# Changing a minibinder against a VRR-NUC domain-containing protein

The target is a VRR-NUC domain-containing protein from Sphingomonadales.

Target sequence: MNAAHTDLVRNILLTISPLGLCWSNDTPGLAYTREGKPFKSGLTGSSDILACIKGRFIGIECKTGKGSLSTPQRRFRDAVLRNEGIFIEARSVDDVVATLKMEGLA

Starting binder sequence: QPSAEEKRRLRDEAIRAAADGDQEEPLALAEEFFDLPPDFDIEELEALRERFRRRYRGSRRRNEIRQAFARFYLAAERLLQ

Backbone model:
């Protein structure tokens, strides 16, 4: 996690929140019970931002560096697309706006 | 008013971007998809958007082309305003 990534996530949420349900998806990883025991939390590879706008499920993976999608992220993308959802690899707020406009949701 | 040259440059940039996605789509397919005259107007842009939405719905293969088209559409819409 870095400041640029955090800023991109925040700016996307601020921009699309008037359009429907959206939220920052906690990165899947190791979590702990109150007793201190580890367990896995969340769905591995799921996107940084999840949304539902006009009945469409939307996953938004925020990328601020040179990296490509990891294998779990590609699997999540493919599952979203197979189920007629929208997947966005976003390097700017405009990447999200562009897709939503193209899909008729903005 | 944007010139035909500005519109052509924008279209050509989008074609190159779509061809360079995950490298699974050939350049010829991308060029077929962006079949738009260099002097296009807003009505032609909207017709292309609707053709795209119908043709490329729901496919992983199309996601990179979808995002390249989306970027082009936003840029073109702004240029034509």
């Amino acid at each position: 996690m870095n400041a640029a990534h955090t800023d991109l996530v925040r700016n996307i949420l601020l921009t699309i929140s008037p359009l429907g349900l959206c939220w920052s998806n906690d990165t899947p990883g190791l979590a702990y019970t109150r007793e201190g025991k580890p367990f896995k939390s969340g769905l591995t590879g799921s996107s940084d931002i999840l949304a539902c706008i006009k009945g469409r499920f939307i996953g938004i993976e925020c990328k601020t560096g040179k990296g490509s999608l990891s294998t779990p992220q590609r699997r999540f993308r493919d599952a979203v697309l197979r189920n007629e959802g929208i997947f966005i690899e976003a390097r700017s707020v405009d990447d999200v706006v562009a897709t939503l406009k193209m899909e008729g949701l903005a | 008013q944007p010139s035909a040259e500005e519109k052509r440059r924008l279209r050509d940039e989008a074609i190159r971007a779509a061809a360079d996605g995950d490298q699974e789509e050939p350049l010829a397919l991308a060029e077929e998809f962006f079949d738009l005259p260099p002097d296009f107007d807003i009505e032609e842009l909207e017709a292309l958007r609707e053709r795209f939405r119908r043709r490329y719905r729901g496919s992983r293969r199309r996601n990179e082309i979808r995002q390249a088209f989306a970027r082009f559409y936003l840029a073109a819409e702004r240029l034509l305003q």

All structures and binding outcomes here are predictions from modeled target–binder complexes, not measurements.

## Round 1: Ala70Phe

What does Ala70Phe do to the interaction?

Prediction: It loosens it greatly.

In the binder's helix 4, Ala70 nestles against target Ala98, Thr99 and Met102. The phenylalanine variant cannot be placed reliably, suggesting there is no room for a ring. The starting design remains the parent sequence.

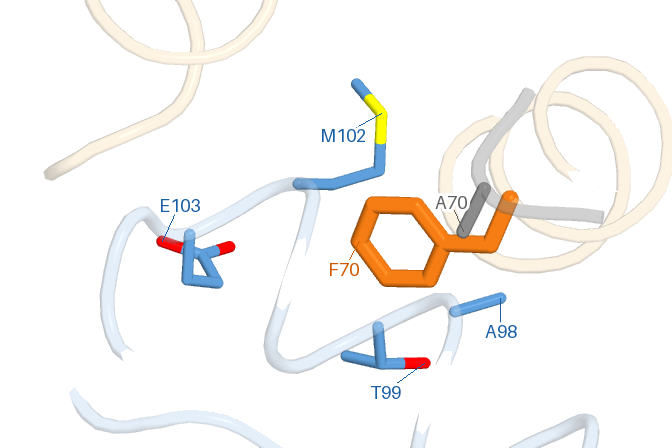
Ala70Phe, old side chain gray and new orange, with target Ala98, Thr99, Met102 and Glu103 in blue. Dashes in these pictures mark polar contacts in a single prediction; some don't hold up in repeat predictions, and the text doesn't count them.

## Round 2: Arg71Asp

Is Arg71Asp beneficial, detrimental or neutral?

Prediction: Strongly detrimental.

Binder Arg71, in helix 4, forms a salt bridge with target Asp95. Aspartate leaves no dependable binding arrangement, plausibly because repulsion replaces attraction. Arg71 stays.

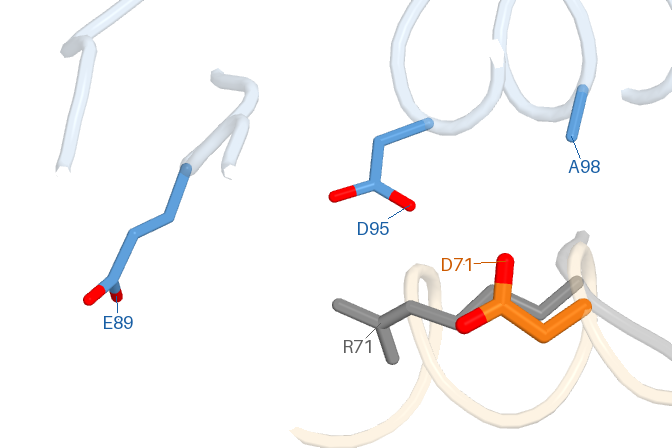
Arg71Asp with target Glu89, Asp95 and Ala98.

## Round 3: Ser59Phe

What is the binding consequence of Ser59Phe?

Prediction: None.

Binder loop residue Ser59 only grazes target Leu81, and phenylalanine finds no lasting partner, so little seems to be at stake. Ser59 stays.

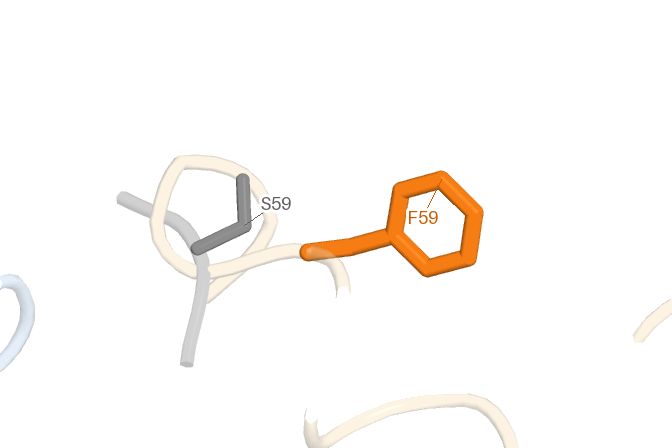
Close-up of Ser59Phe.

## Round 4: Leu48Ala

Does Leu48Ala tend to improve or spoil binding?

Prediction: It tends to improve it.

Neither side chain at this helix 3 position steadily touches the target. However, binder Arg66 gains hydrogen bonds to target Thr99 and the Phe87 backbone, so the benefit may be indirect. Leu48Ala joins the parent sequence.

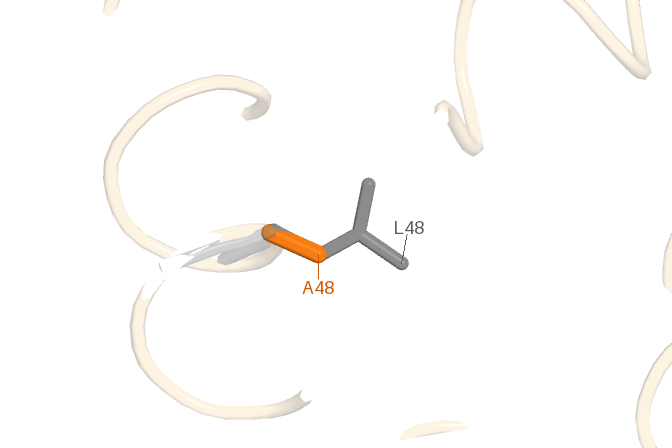
Close-up of Leu48Ala.

## Round 5: Phe52Leu and Glu77Lys

What do Phe52Leu and Glu77Lys together do to affinity?

Prediction: They lower it sharply.

Binder position 52, in helix 3, touches target Met102 either way. In helix 4, Glu77Lys removes a salt bridge to target Lys101. Binder Arg66 trades its hydrogen bonds for a bridge to target Glu103, and binder Leu74 leaves target Val97. The charge reversal is a plausible cause, but is not isolated. Neither change is kept.

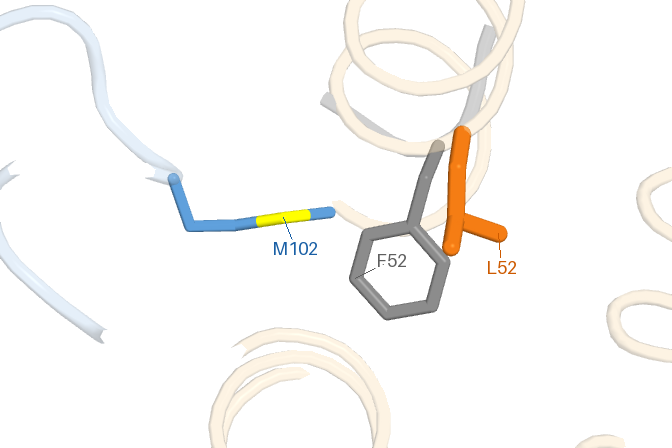
Phe52Leu with target Met102.

## Round 6: Asn63Asp and Tyr73Phe

If only improved binding counts, does Asn63Asp with Tyr73Phe qualify?

Prediction: It doesn't; binding goes down.

Both lie in helix 4. Binder position 63 still meets target Leu81, while the ring at 73 shifts from target Lys101 to Met102. Binder Arg49, Arg66 and Gln67 lose hydrogen bonds, perhaps outweighing new contacts from Arg49 and Arg53. The parent sequence stands.

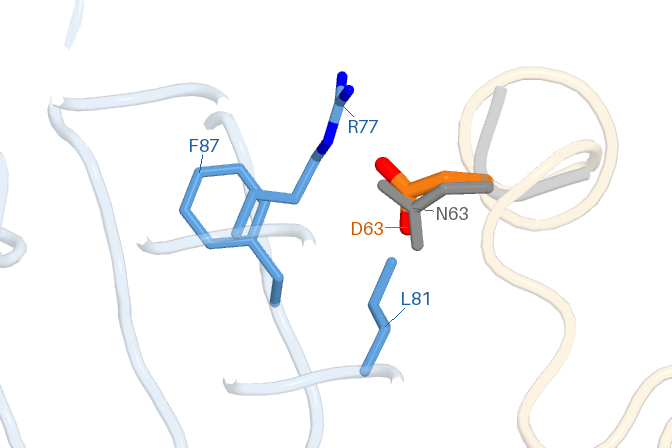
Asn63Asp with target Arg77, Leu81 and Phe87.

## Round 7: Asn63Asp and Glu77Asp

What do Asn63Asp and Glu77Asp do to the interaction?

Prediction: They loosen it.

Binder Asp63 again rests on target Leu81. Binder Asp77 keeps its charge but loses the bridge to target Lys101, probably because it is shorter. Either change could be responsible, and both are dropped.

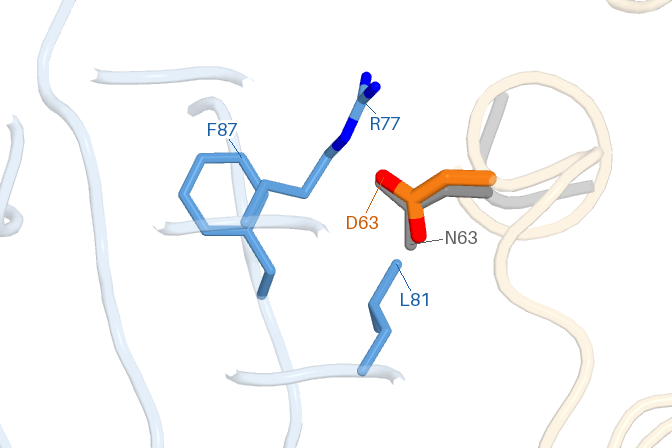
Asn63Asp with target Arg77, Leu81 and Phe87.

## Round 8: Arg71Gln

Which label fits Arg71Gln: beneficial, detrimental or neutral?

Prediction: Strongly detrimental.

Glutamine touches and hydrogen-bonds to target Asp95 but cannot form arginine's salt bridge. Binder Arg60 gains a bridge to target Asp78, while binder Leu74 loses target Val97. Together with Arg71Asp, this suggests that positive charge matters here. Arg71 stays.

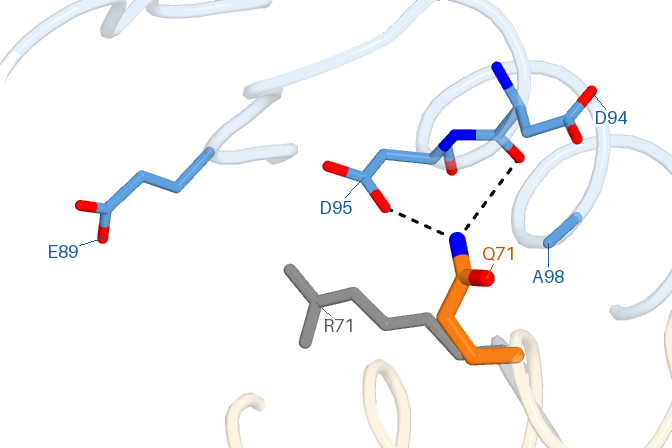
Arg71Gln with target Glu89, Asp94, Asp95 and Ala98.

## Round 9: Asn63Ile

In brief, what is the binding consequence of Asn63Ile?

Prediction: Steep decline.

Asparagine lies against target Leu81, whereas isoleucine meets target Arg77 and Phe87. Binder Arg66 also loses its hydrogen bond to target Thr99. A branched, nonpolar side chain may fit this spot poorly. Asn63 stays.

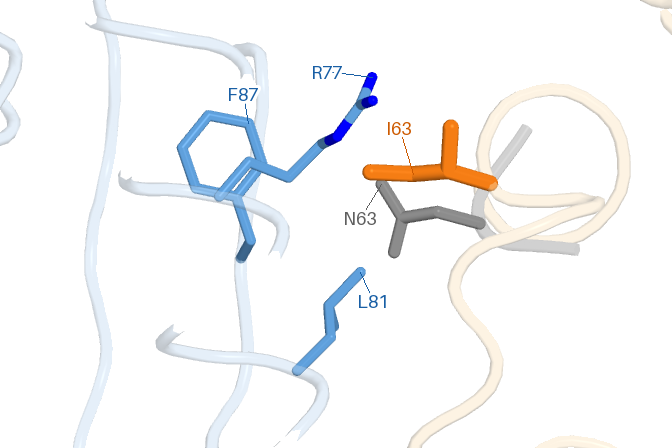
Asn63Ile with target Arg77, Leu81 and Phe87.

## Round 10: Arg49Gln and Leu74Ala

Do Arg49Gln and Leu74Ala tend to improve or spoil binding?

Prediction: They tend to spoil it badly.

Binder Arg49, in helix 3, touches target Met102 and hydrogen-bonds to its backbone. Binder Leu74, in helix 4, covers target Asp94, Val97, Ala98 and Lys101. The variant has no reliable placement, possibly because shorter side chains cannot reach these partners. Neither change is kept.

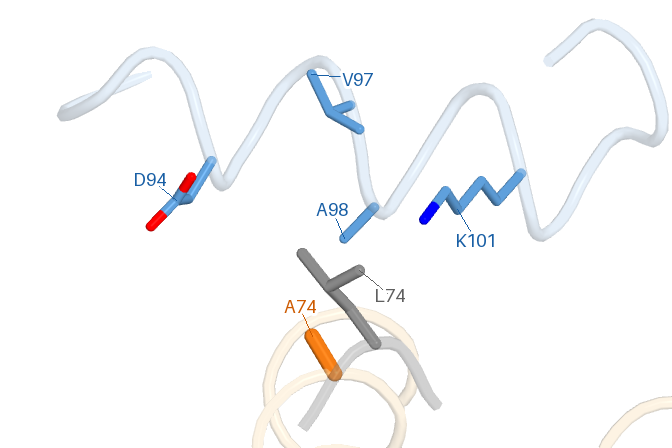
Leu74Ala with target Asp94, Val97, Ala98 and Lys101.

## Round 11: Arg60Leu and Gln67Met

What do Arg60Leu and Gln67Met do to affinity?

Prediction: They lower it.

Binder loop position 60 keeps target Leu81 and adds Asp78. In helix 4, binder Gln67 touches target Ile88 and Glu89, hydrogen-bonding to the latter's backbone. Methionine touches target Ile88 and Asp95 without that bond, which may contribute to the decline. Both changes are dropped.

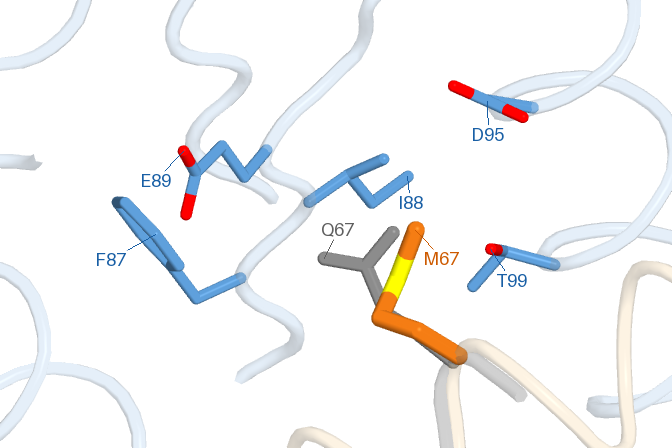
Gln67Met with target Phe87, Ile88, Glu89, Asp95 and Thr99.

## Round 12: Leu36Val

If only improved binding counts, does Leu36Val qualify?

Prediction: It qualifies; binding goes up.

This binder loop position makes no lasting target contact before or after, so contacts do not explain the gain. Leu36Val joins the parent sequence.

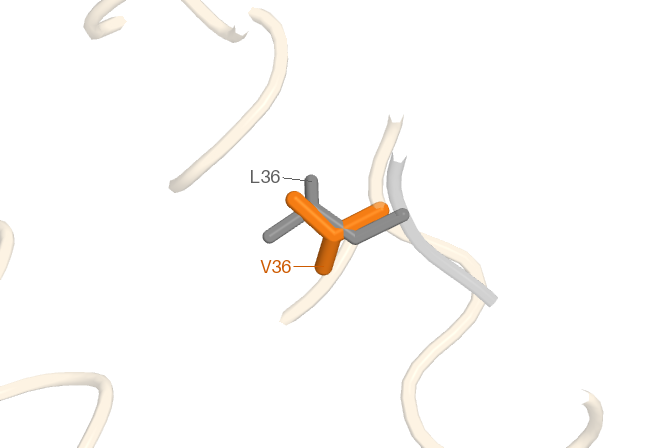
Close-up of Leu36Val.

## Round 13: Ala14Phe and Arg61Ile

What do Ala14Phe and Arg61Ile do to the interaction?

Prediction: They tighten it.

Neither binder position, 14 in helix 1 or 61 in a loop, steadily engages the target before or after. Binder Arg57 gains a salt bridge to target Glu84, while binder Arg66 loses its hydrogen bonds to target Phe87 and Thr99. This exchange does not clearly explain the result. Both changes join the parent sequence.

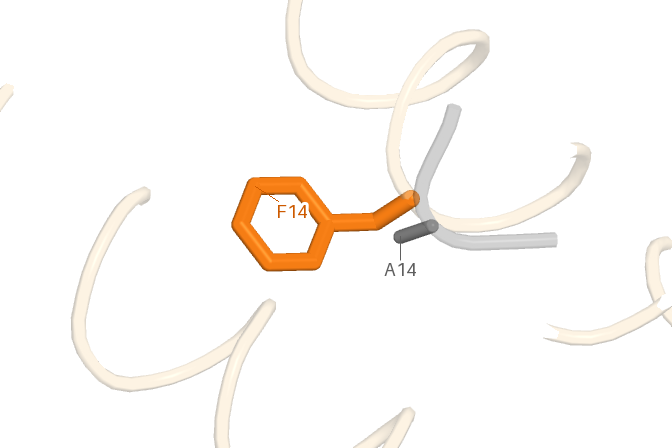
Close-up of Ala14Phe.

## Round 14: Leu74Tyr

Is Leu74Tyr beneficial, detrimental or neutral?

Prediction: Neutral.

Like leucine, tyrosine covers target Asp94, Val97, Ala98 and Lys101, though binder Arg78 loses its salt bridge to Asp94. The patch seems to accept a ring without rewarding it. Leu74 stays.

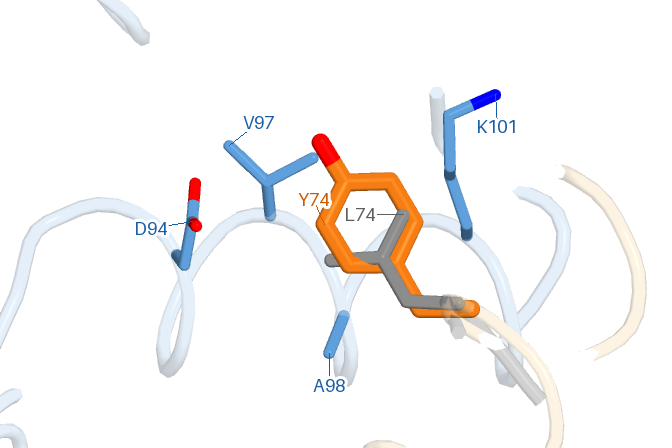
Leu74Tyr with target Asp94, Val97, Ala98 and Lys101.

## Round 15: Arg53Leu

What is the binding consequence of Arg53Leu?

Prediction: Decline.

Binder Arg53, in helix 3, leans on target Glu103, and leucine touches target Met102 as well. However, binder Arg66 loses Met102, and binder Arg57 loses its bridge to target Glu84. These losses may outweigh the added packing. Arg53 stays.

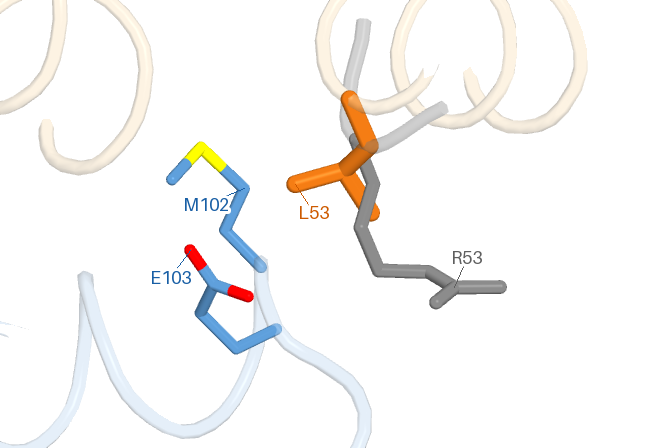
Arg53Leu with target Met102 and Glu103.

## Round 16: Leu74Lys

Does Leu74Lys tend to improve or spoil binding?

Prediction: It tends to spoil it.

Lysine keeps leucine's partners and forms a salt bridge to target Asp94, but binder Arg78 loses its own. Binder Arg53 gains a hydrogen bond to the target's Glu103 backbone. With one bridge merely replacing another, placing a charge beside nonpolar target Val97 and Ala98 may be a net cost. Leu74 stays.

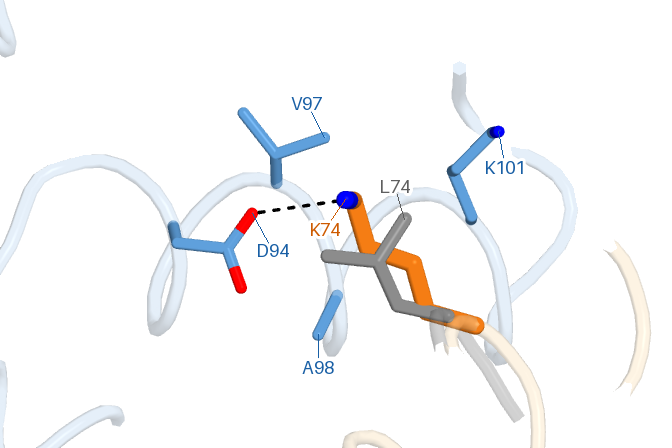
Leu74Lys with target Asp94, Val97, Ala98 and Lys101.

## Round 17: Arg49Tyr and Leu74Gly

What do Arg49Tyr and Leu74Gly do to affinity?

Prediction: They lower it sharply.

No trustworthy complex emerges. Tyrosine may fail to reproduce arginine's hold on target Met102, while glycine removes the side chain covering target Val97 and Ala98 and may weaken helix 4. Their effects cannot be separated, and neither is kept.

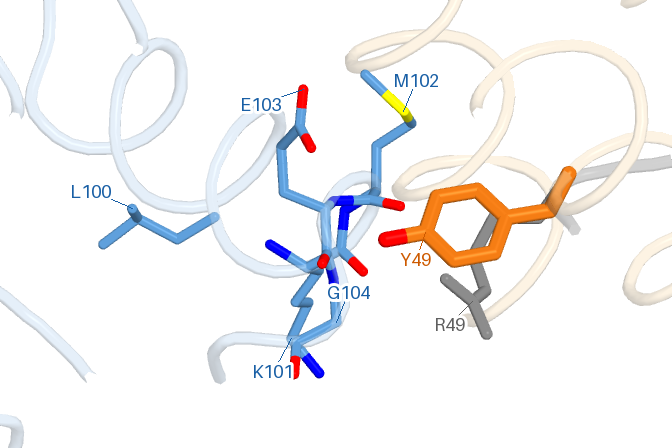
Arg49Tyr, laid onto the parent sequence's pose, with target Leu100 through Gly104.

## The resulting design

The best design carries Ala14Phe, Leu36Val, Leu48Ala and Arg61Ile. It is predicted to bind far better than the start, although none of these residues steadily touches the target.

Final binder sequence: QPSAEEKRRLRDEFIRAAADGDQEEPLALAEEFFDVPPDFDIEELEAARERFRRRYRGSRIRNEIRQAFARFYLAAERLLQ

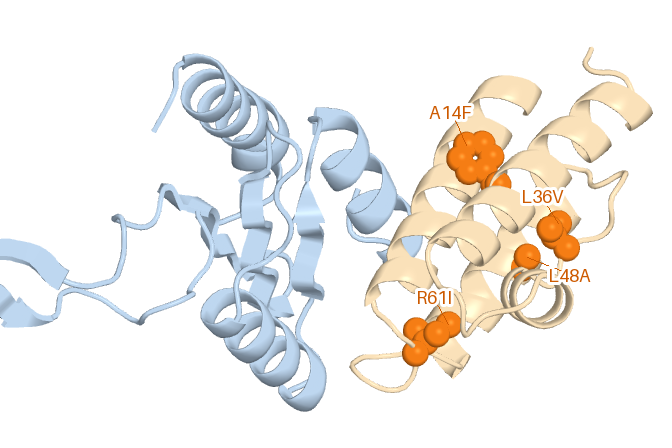
The final complex, target pale blue and binder pale orange, with side chains that differ from the start as orange spheres.

## What this target wants from a binder

The predictions favor preserving the binder's helix 4 face and seeking gains away from direct contacts. That means a small residue at 70, against target Ala98, Thr99 and Met102, and a sizeable uncharged one at 74, where leucine and tyrosine fare alike. Binder Arg49, Phe52, Arg66 and Phe69 also gather around target Met102.

They favor complementary charges too, most clearly binder Arg71 opposite target Asp95, along with binder Arg53 beside target Glu103. Binder Arg57, Glu64, Glu77 and Arg78 bridge to target Glu84, Arg77, Lys101 and Asp94, respectively. The amides of binder Asn63 and Gln67 suit the target's strand backbone at Phe87 and Glu89. Binder positions 49, 52, 67 and 77 change only in pairs, so their individual needs are less certain.

The predictions argue against bulk at binder position 70, losing the positive charge at 71, isoleucine at 63, leucine at 53, lysine at 74, and shrinking 74 while replacing Arg49.